Engineer: An aspartate in a loop between two helices marks this site on an XRE family transcriptional regulator from Sphingomonadales. The binder is an antibody Fv, numbered sequentially along each chain.

Target: MDICKHFGANVRRIRRAKDMSQEELAHRADIHRTYLSALERSGGRNPTIRVVDRLARALEVTPGQLLDYSHQGTSVR

Starting design: VH: EVQLQESGAELMKPGASVKISCKATGYTIIDYAMEWIKQRPGHSLEWIGEIILLLNKIYYNEKVKGKVTFTADASSNTAYMQLSSLTSEDSAVYYCARADEGIAYWGQGTTLTVSS VL: DIELTQSPATLSVTPGDSVSLSCRASQSISFYLHWYQQKSHESPRLLIKYTSQLVSGIPSRFSGSGSGTDFTLSINSVETEDFGVYFCQQKGSRSITFGGGTKLDIK

Modelled complex:
């Protein structure tokens, strides 16, 4: 899987697990909602490391958790 | 269709413990926060806390700290809430509920009655 | 904890009347407020999310407005099925709270 698609899928999955809308996350991460929507759906966005960091902080996770392939195969039971 | 099925009504004595189950169908409990909510007769809804399995995070309302324990079994898609040291103040209906931009899906409620 | 104060406690109306229910927060919660309806012996039903977003399947006679600390649920032309208790709920902080409720009764 492409890393940008994987990142977008992780952002979406974690955001929903925390009961956050795209609008809420975008606001907390200080990015535009349309940019966040593109990050989550297309996998075609290649965010800067600073954008990754802002999203991680807003979601209260590490940047590594947003990039980690192992989360797709690991269930939080 | 998303459904949350709670365990049946409980009649308990003071000092006992009880464990309420919440079995989810139509989705995987790992992917959404599970809320637990108390409602005493004639009273408003009171948030007990939430479990976020994806992140291994549990948050309890400060007012229930030490009274409540959340657990879950991902293989059976079931969440649990344990109440300890029961008193008459614990007599209420208890809901499990799924949070996803608001709380759209609720269990049917478990009525707990604590009497001597 | 953020306290939510709902008013009035009870509102008696005739079907066809239009009504507004108030929810006030003890501190700003931006727009992070949801509204629920609960009928006797039933679980709560989500009506409005994020102040003003009508949930799919909820009749358009329901609407929400406000921001910060002052929020309103409006019902345009109350129907008999609308009687019950209405709760507001905030998620502007980690600790979720509900208002005390407004009972909508038939006059």
């Amino acid at each position: 899987m492409d890393i940008c698609k994987h990142f977008g899928a992780n952002v979406r999955r974690i955001r929903r697990a925390k009961d956050m809308s795209q609008e809420e996350l975008a606001h907390r991460a200080d990015i535009h909602r349309t940019y966040l929507s593109a990050l989550e759906r297309s996998g075609g966005r290649n965010p800067t490391i600073r954008v990754v960091d802002r999203l991680a902080r807003a979601l209260e996770v590490t940047p590594g958790q947003l990039l980690d392939y192992s989360h797709q195969g690991t269930s939080v039971r | 269709e998303v459904q949350l099925q709670e365990s049946g009504a409980e009649l308990m004595k003071p000092g006992a413990s009880v464990k309420i189950s919440c079995k989810a169908t139509g989705y995987t409990i790992i992917d959404y926060a599970m809320e637990w909510i108390k409602q005493r007769p004639g009273h408003s809804l009171e948030w007990i806390g939430e479990i976020i399995l994806l992140l291994n995070k549990i948050y309890y309302n400060e007012k229930v700290k030490g009274k409540v324990t959340f657990t879950a079994d991902a293989s059976s898609n079931t969440a649990y809430m344990q109440l300890s040291s029961l008193t008459s103040e614990d007599s209420a209906v208890y809901y499990c509920a799924r949070a996803d931009e608001g709380i759209a899906y609720w269990g049917q409620g478990t009525t707990l009655t604590v009497s001597s | 904890d953020i306290e939510l104060t709902q008013s009035p406690a009870t509102l008696s109306v005739t079907p066809g009347d239009s009504v507004s229910l108030s929810c006030r927060a003890s501190q700003s919660i931006s727009f992070y407020l949801h509204w629920y309806q609960q009928k006797s012996h039933e679980s709560p039903r989500l009506l409005i999310k994020y102040t003003s977003q009508l949930v799919s399947g909820i009749p358009s006679r329901f609407s929400g407005s406000g921001s910060g600390t002052d929020f309103t649920l409006s019902i345009n032309s109350v129907e008999t099925e609308d009687f019950g208790v209405y709760f507001c709920q905030q998620k502007g902080s980690r600790s979720i709270t509900f208002g005390g409720g407004t009972k909508l009764d038939i006059k």

Analyst: Both antibody chains reach that aspartate, target Asp19. Every structure and binding effect we discuss is inferred by computation, not measured.

Engineer: What comes of the first trial, heavy isoleucine 30 to lysine with light tyrosine 50 to histidine?

Analyst: It ranks about the same, so the starting design remains the current lead. Heavy Ile30 only grazes target Arg13, and lysine puts a like charge there. Histidine gives up light Tyr50's packing and hydrogen bond with target Ser21, while light Phe31 gains possibly compensating contact with target Glu23.

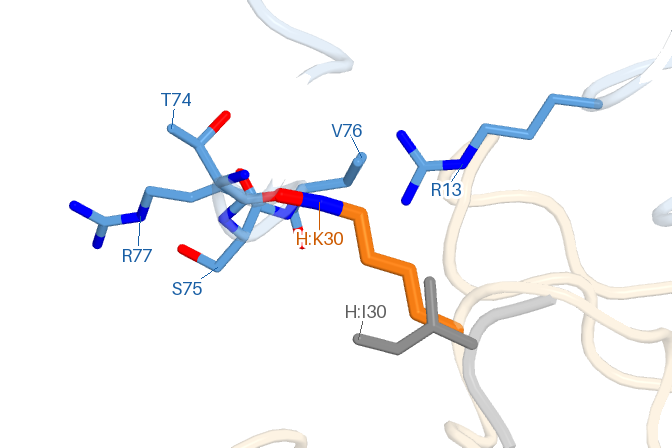
Heavy isoleucine 30 to lysine near target Arg13 and Val76, with the old side chain gray, the new one orange and target residues blue. The close-ups each come from a single predicted structure, whose polar contacts are dashed; the text goes by what most predictions agree on, which may be fewer bonds.

Engineer: And heavy leucine 53 to methionine with heavy tyrosine 59 to aspartate?

Analyst: Predicted affinity is essentially unchanged, and neither is kept. Heavy Leu53's packing against target Val76 disappears, as does heavy Tyr59's faint contact with target Glu60, suggesting that neither contributes much.

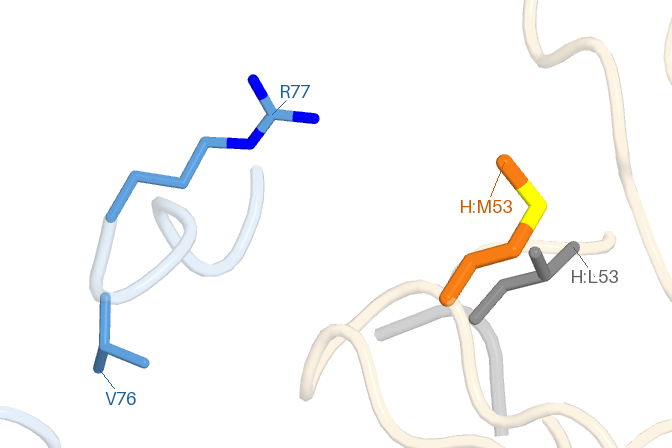
Heavy leucine 53 to methionine beside target Val76 and Arg77.

Engineer: How about heavy leucine 53 to arginine with heavy leucine 54 to lysine?

Analyst: That pair ranks far worse, with no reliable pose. In the current lead, heavy Leu53 meets target Val76, and heavy Leu54 lies against target Arg13, Ile14 and Ala17. Positive charges probably suit this partly nonpolar, partly basic surface poorly.

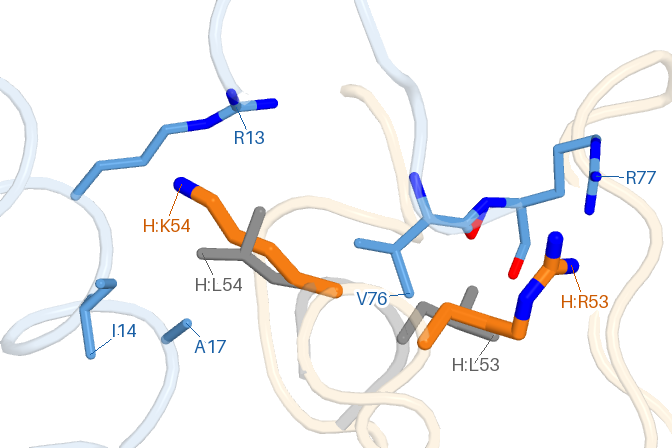
Heavy leucine 53 to arginine and leucine 54 to lysine, overlaid on the earlier pose near target Arg13, Ile14 and Val76.

Engineer: What about heavy aspartate 100 to glycine with light lysine 91 to arginine?

Analyst: Predicted affinity decreases sharply. The original residues form salt bridges, heavy Asp100 with target Arg16 and light Lys91 with target Asp19. The variant's placement is uncertain, and either mutation could be responsible.

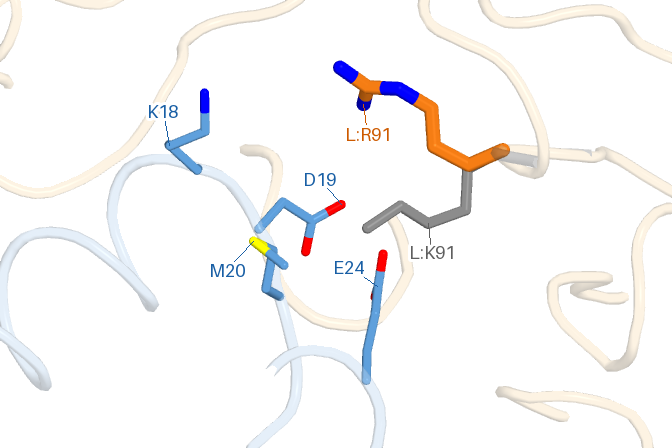
Light lysine 91 to arginine, overlaid on the earlier pose near target Asp19 and Glu24.

Engineer: Heavy alanine 99 to tryptophan, together with light tyrosine 50 to phenylalanine?

Analyst: The modelled interface deteriorates badly, leaving no dependable pose. Heavy Ala99 sits against target Asp19, where tryptophan may not fit. Phenylalanine also lacks the hydroxyl that light Tyr50 offers the backbone of target Ser21.

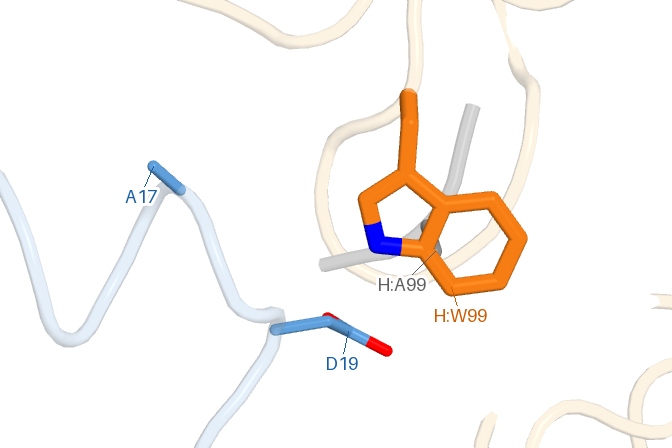
Heavy alanine 99 to tryptophan beside target Ala17 and Asp19.

Engineer: What happens with heavy lysine 57 to arginine and heavy aspartate 100 to asparagine?

Analyst: Predicted affinity increases, and both enter the current lead. Where lysine only brushes target Glu60, heavy Arg57 hydrogen-bonds to its backbone, despite nearby target Lys18. Heavy Asn100 loses the salt bridge to target Arg16 but keeps its backbone bond to target Asp19, without placing a negative charge beside it. Either mutation could explain the gain. Light Phe31 and light Tyr32 also pick up target His27.

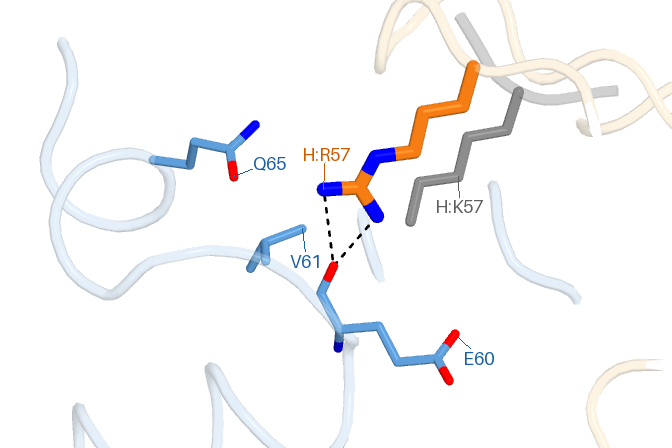
Heavy lysine 57 to arginine near target Glu60, Val61 and Gln65.

Engineer: And light glycine 92 to glutamate?

Analyst: It ranks better and is carried forward. Glycine scarcely reaches target Arg28, whereas light Glu92 hydrogen-bonds to it through its own backbone. The complementary charge may help too. Some heavy-chain contacts with target Ser75 and Val76 disappear, suggesting they are dispensable.

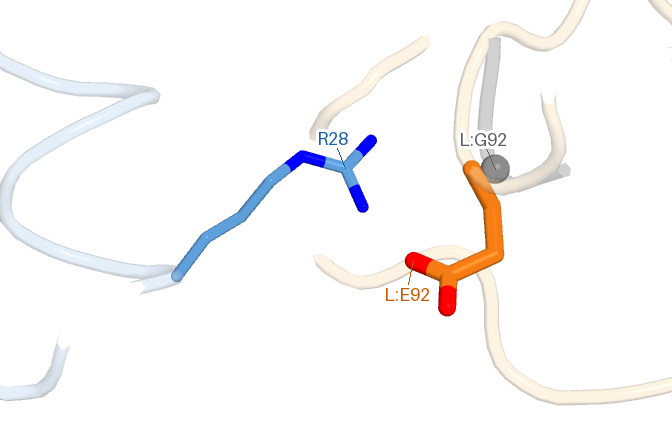
Light glycine 92 to glutamate beside target Arg28.

Engineer: How does light tyrosine 50 to arginine fare with light arginine 94 to glycine?

Analyst: It ranks far worse than the current lead. Light Arg50 bonds to target Ser21 and pairs with target Glu23, but loses tyrosine's packing on target Ser21 and Glu24. Glycine removes light Arg94's salt bridge to target Glu60. The new charge pair apparently cannot cover these losses.

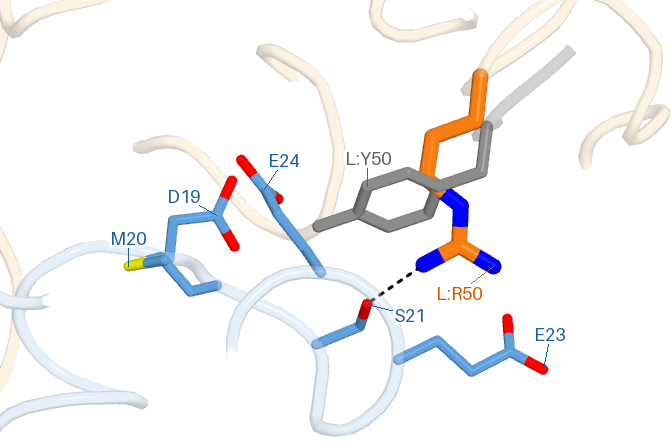
Light tyrosine 50 to arginine near target Ser21, Glu23 and Glu24.

Engineer: What does light phenylalanine 31 to asparagine do?

Analyst: The modelled interface deteriorates. The ring rests against target Glu23 and His27, while asparagine holds no stable contact. That packing seems to matter, even though light Glu92 gains a salt bridge to target Arg28.

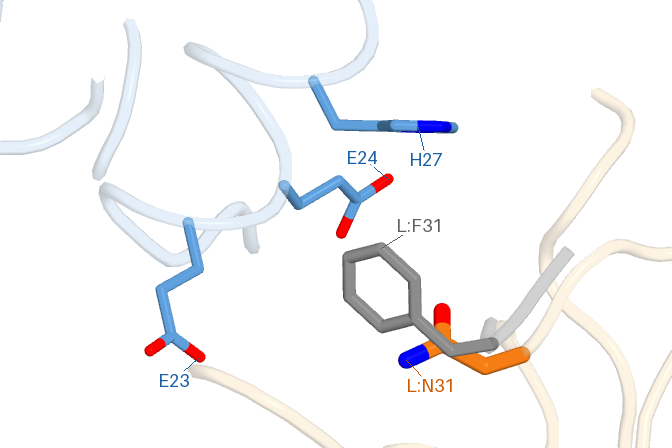
Light phenylalanine 31 to asparagine near target Glu23 and His27.

Engineer: Heavy leucine 53 to threonine, with heavy arginine 57 to lysine?

Analyst: Predicted affinity decreases. Heavy position 53 stays marginal near target Val76, and lysine retains the bond to target Glu60's backbone, so the local contacts explain little. Elsewhere, heavy Tyr32 loses its packing against target Arg16.

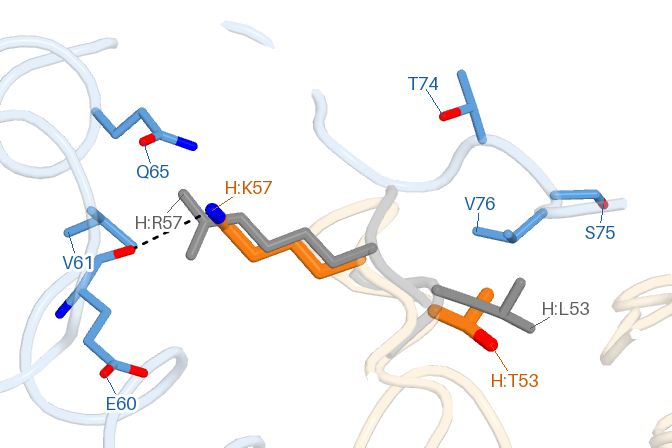
Heavy leucine 53 to threonine and arginine 57 to lysine near target Val76 and Glu60.

Engineer: What about heavy tyrosine 32 to glycine with light phenylalanine 31 to leucine?

Analyst: The modelled interface deteriorates severely. Heavy Tyr32 lies against target Arg16 and hydrogen-bonds to it, whereas glycine merely skims target Ala17. Leucine fails to replace light Phe31 against target Glu23 and His27. Two aromatic contacts vanish together, so their costs cannot be separated.

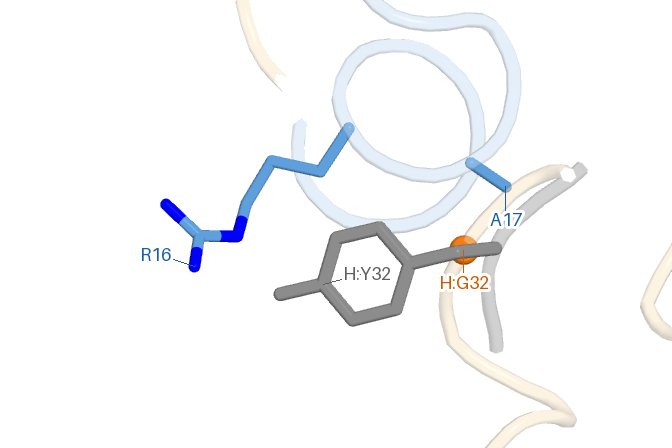
Heavy tyrosine 32 to glycine beside target Arg16 and Ala17.

Engineer: And heavy arginine 57 to serine with heavy alanine 99 to tyrosine?

Analyst: This ranks far worse and cannot be placed confidently. Serine may be too short to reach target Glu60, and tyrosine may crowd target Asp19 where alanine fits. As with tryptophan, the second mutation clouds the cause.

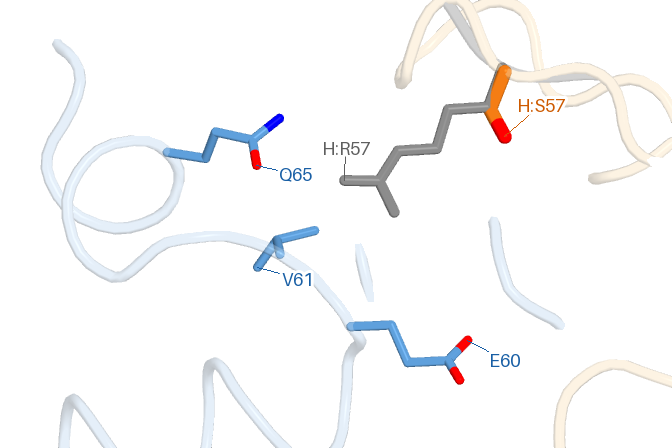
Heavy arginine 57 to serine, overlaid on the earlier pose near target Glu60, Val61 and Gln65.

Engineer: What follows from light lysine 91 to asparagine?

Analyst: A large decrease in predicted affinity, with no trustworthy pose. In the current lead, light Lys91 bonds to target Asp19's backbone, pairs with target Glu24 and contacts target Arg28 through its own backbone. Asparagine probably lacks the necessary reach and charge, though the earlier arginine pair hints that charge alone may not suffice.

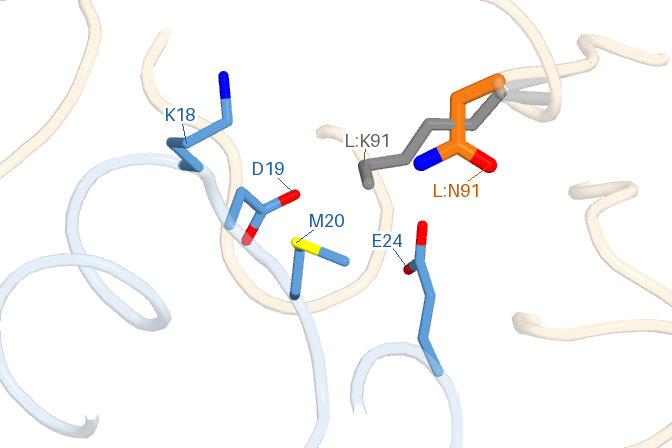
Light lysine 91 to asparagine near target Asp19 and Glu24.

Engineer: How about heavy arginine 57 to isoleucine?

Analyst: The design ranks worse. Isoleucine removes the like charge near target Lys18 but hardly contacts it, and the bond to target Glu60 is gone. Heavy Leu55 also loses target Val61. A long hydrogen-bond donor seems preferable here.

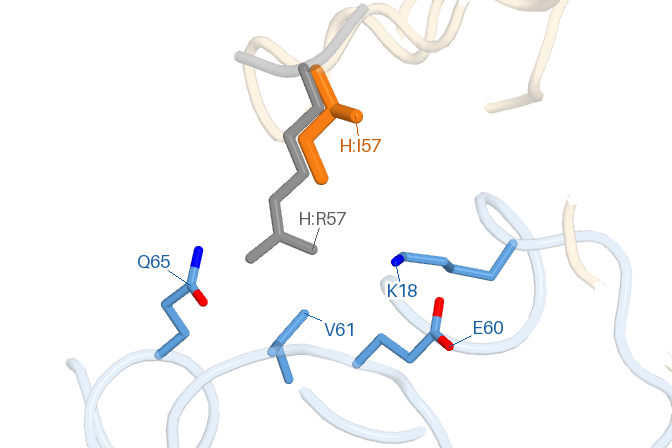
Heavy arginine 57 to isoleucine near target Lys18, Glu60 and Val61.

Engineer: And heavy asparagine 100 to glycine?

Analyst: Predicted affinity decreases steeply. The backbone bond to target Asp19 survives, so the contacts do not explain it. Glycine might loosen the third heavy-chain binding loop, which would also fit the earlier pair containing it.

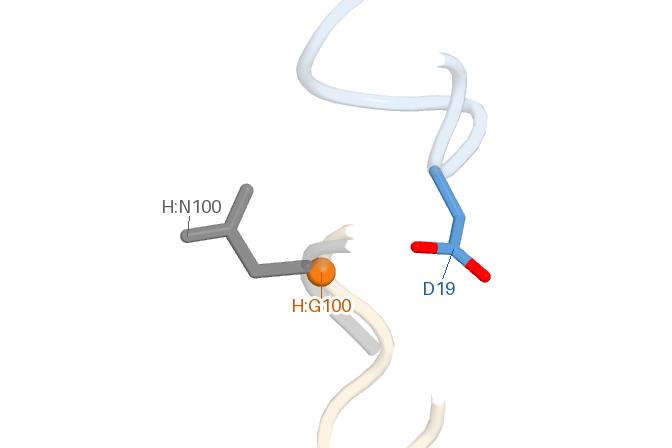
Heavy asparagine 100 to glycine beside target Asp19.

Engineer: What happens with heavy leucine 55 to arginine?

Analyst: The modelled interface deteriorates greatly, and no convincing pose emerges. Leucine nestles against target Ile14, Lys18 and Val61. Arginine would probably push charge into a largely nonpolar patch beside another positive residue.

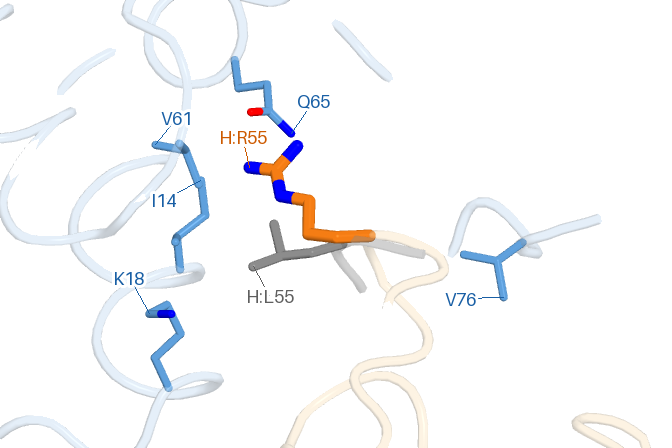
Heavy leucine 55 to arginine, overlaid on the earlier pose near target Ile14, Lys18 and Val61.

Engineer: Heavy isoleucine 52 to glutamine, with heavy arginine 57 to tyrosine?

Analyst: Together they rank far worse. Glutamine turns a faint contact with target Lys18 into a hydrogen bond, and tyrosine meets target Lys18 and Gln65. However, the bond to target Glu60 goes, heavy Leu55 leaves target Lys18 and Val61, and heavy Tyr32 loses packing on target Arg16. The new contacts may displace more useful ones.

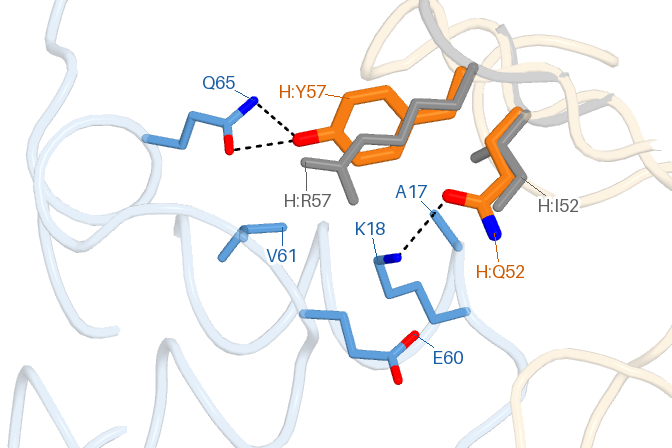
Heavy isoleucine 52 to glutamine and arginine 57 to tyrosine near target Lys18, Glu60 and Gln65.

Engineer: What does heavy alanine 99 to glycine do?

Analyst: The modelled interface improves, and the mutation joins the current lead. Glycine makes less contact with target Asp19 than alanine does. Meanwhile, light Lys91 loses its salt bridge to target Glu24 but gains a bond to target Lys18's backbone, and light Glu92 forms a salt bridge with target Arg28. Removing the methyl group may let the target settle more favorably between the chains.

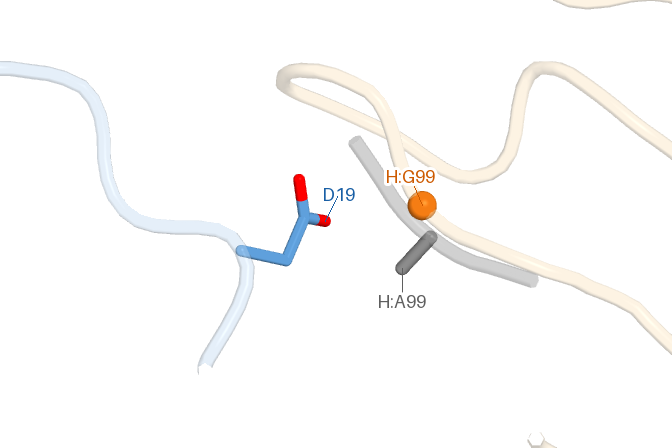
Heavy alanine 99 to glycine beside target Asp19.

Engineer: Which design is best overall?

Analyst: That one, which ranks far better than the start and has a confidently predicted interface. It carries heavy lysine 57 to arginine, heavy alanine 99 to glycine, heavy aspartate 100 to asparagine and light glycine 92 to glutamate.

Final design: VH: EVQLQESGAELMKPGASVKISCKATGYTIIDYAMEWIKQRPGHSLEWIGEIILLLNRIYYNEKVKGKVTFTADASSNTAYMQLSSLTSEDSAVYYCARGNEGIAYWGQGTTLTVSS VL: DIELTQSPATLSVTPGDSVSLSCRASQSISFYLHWYQQKSHESPRLLIKYTSQLVSGIPSRFSGSGSGTDFTLSINSVETEDFGVYFCQQKESRSITFGGGTKLDIK

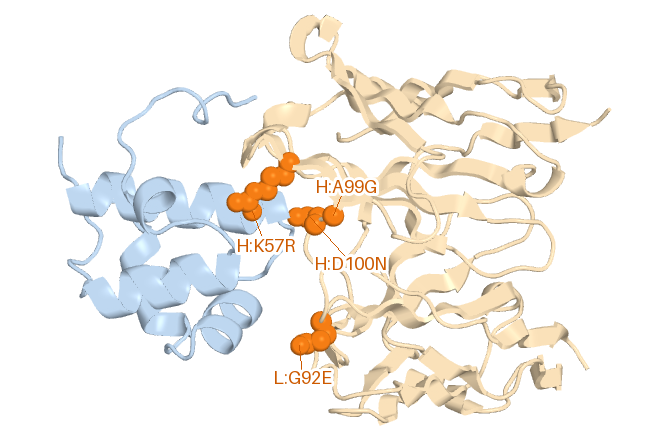
The final complex, with the target pale blue, the binder pale orange and side chains that differ from the start as orange spheres.

Engineer: So what does this target want from a binder?

Analyst: The predictions favor surrounding target Asp19 with backbone hydrogen bonds from heavy Asn100, Glu101 and Gly102, plus the charge of light Lys91. Glycine suits heavy position 99, but is costly next door at heavy position 100.

On one flank, they favor nonpolar heavy Leu54 and Leu55 around target Ile14, heavy Tyr32 against target Arg16, and heavy Arg57 reaching target Glu60's backbone. On the other, they favor aromatic light Phe31, Tyr32 and Tyr50 along target Ser21 to Arg28, with acidic light Glu92 beside that arginine. Salt bridges from heavy Asp31 to target Arg13 and light Arg94 to target Glu60 complete the modelled interface, though neither is tested alone.

The predictions argue against positive charge on the leucine patch, shortening light Lys91, stripping the aromatic contacts and, less certainly, bulk at heavy position 99.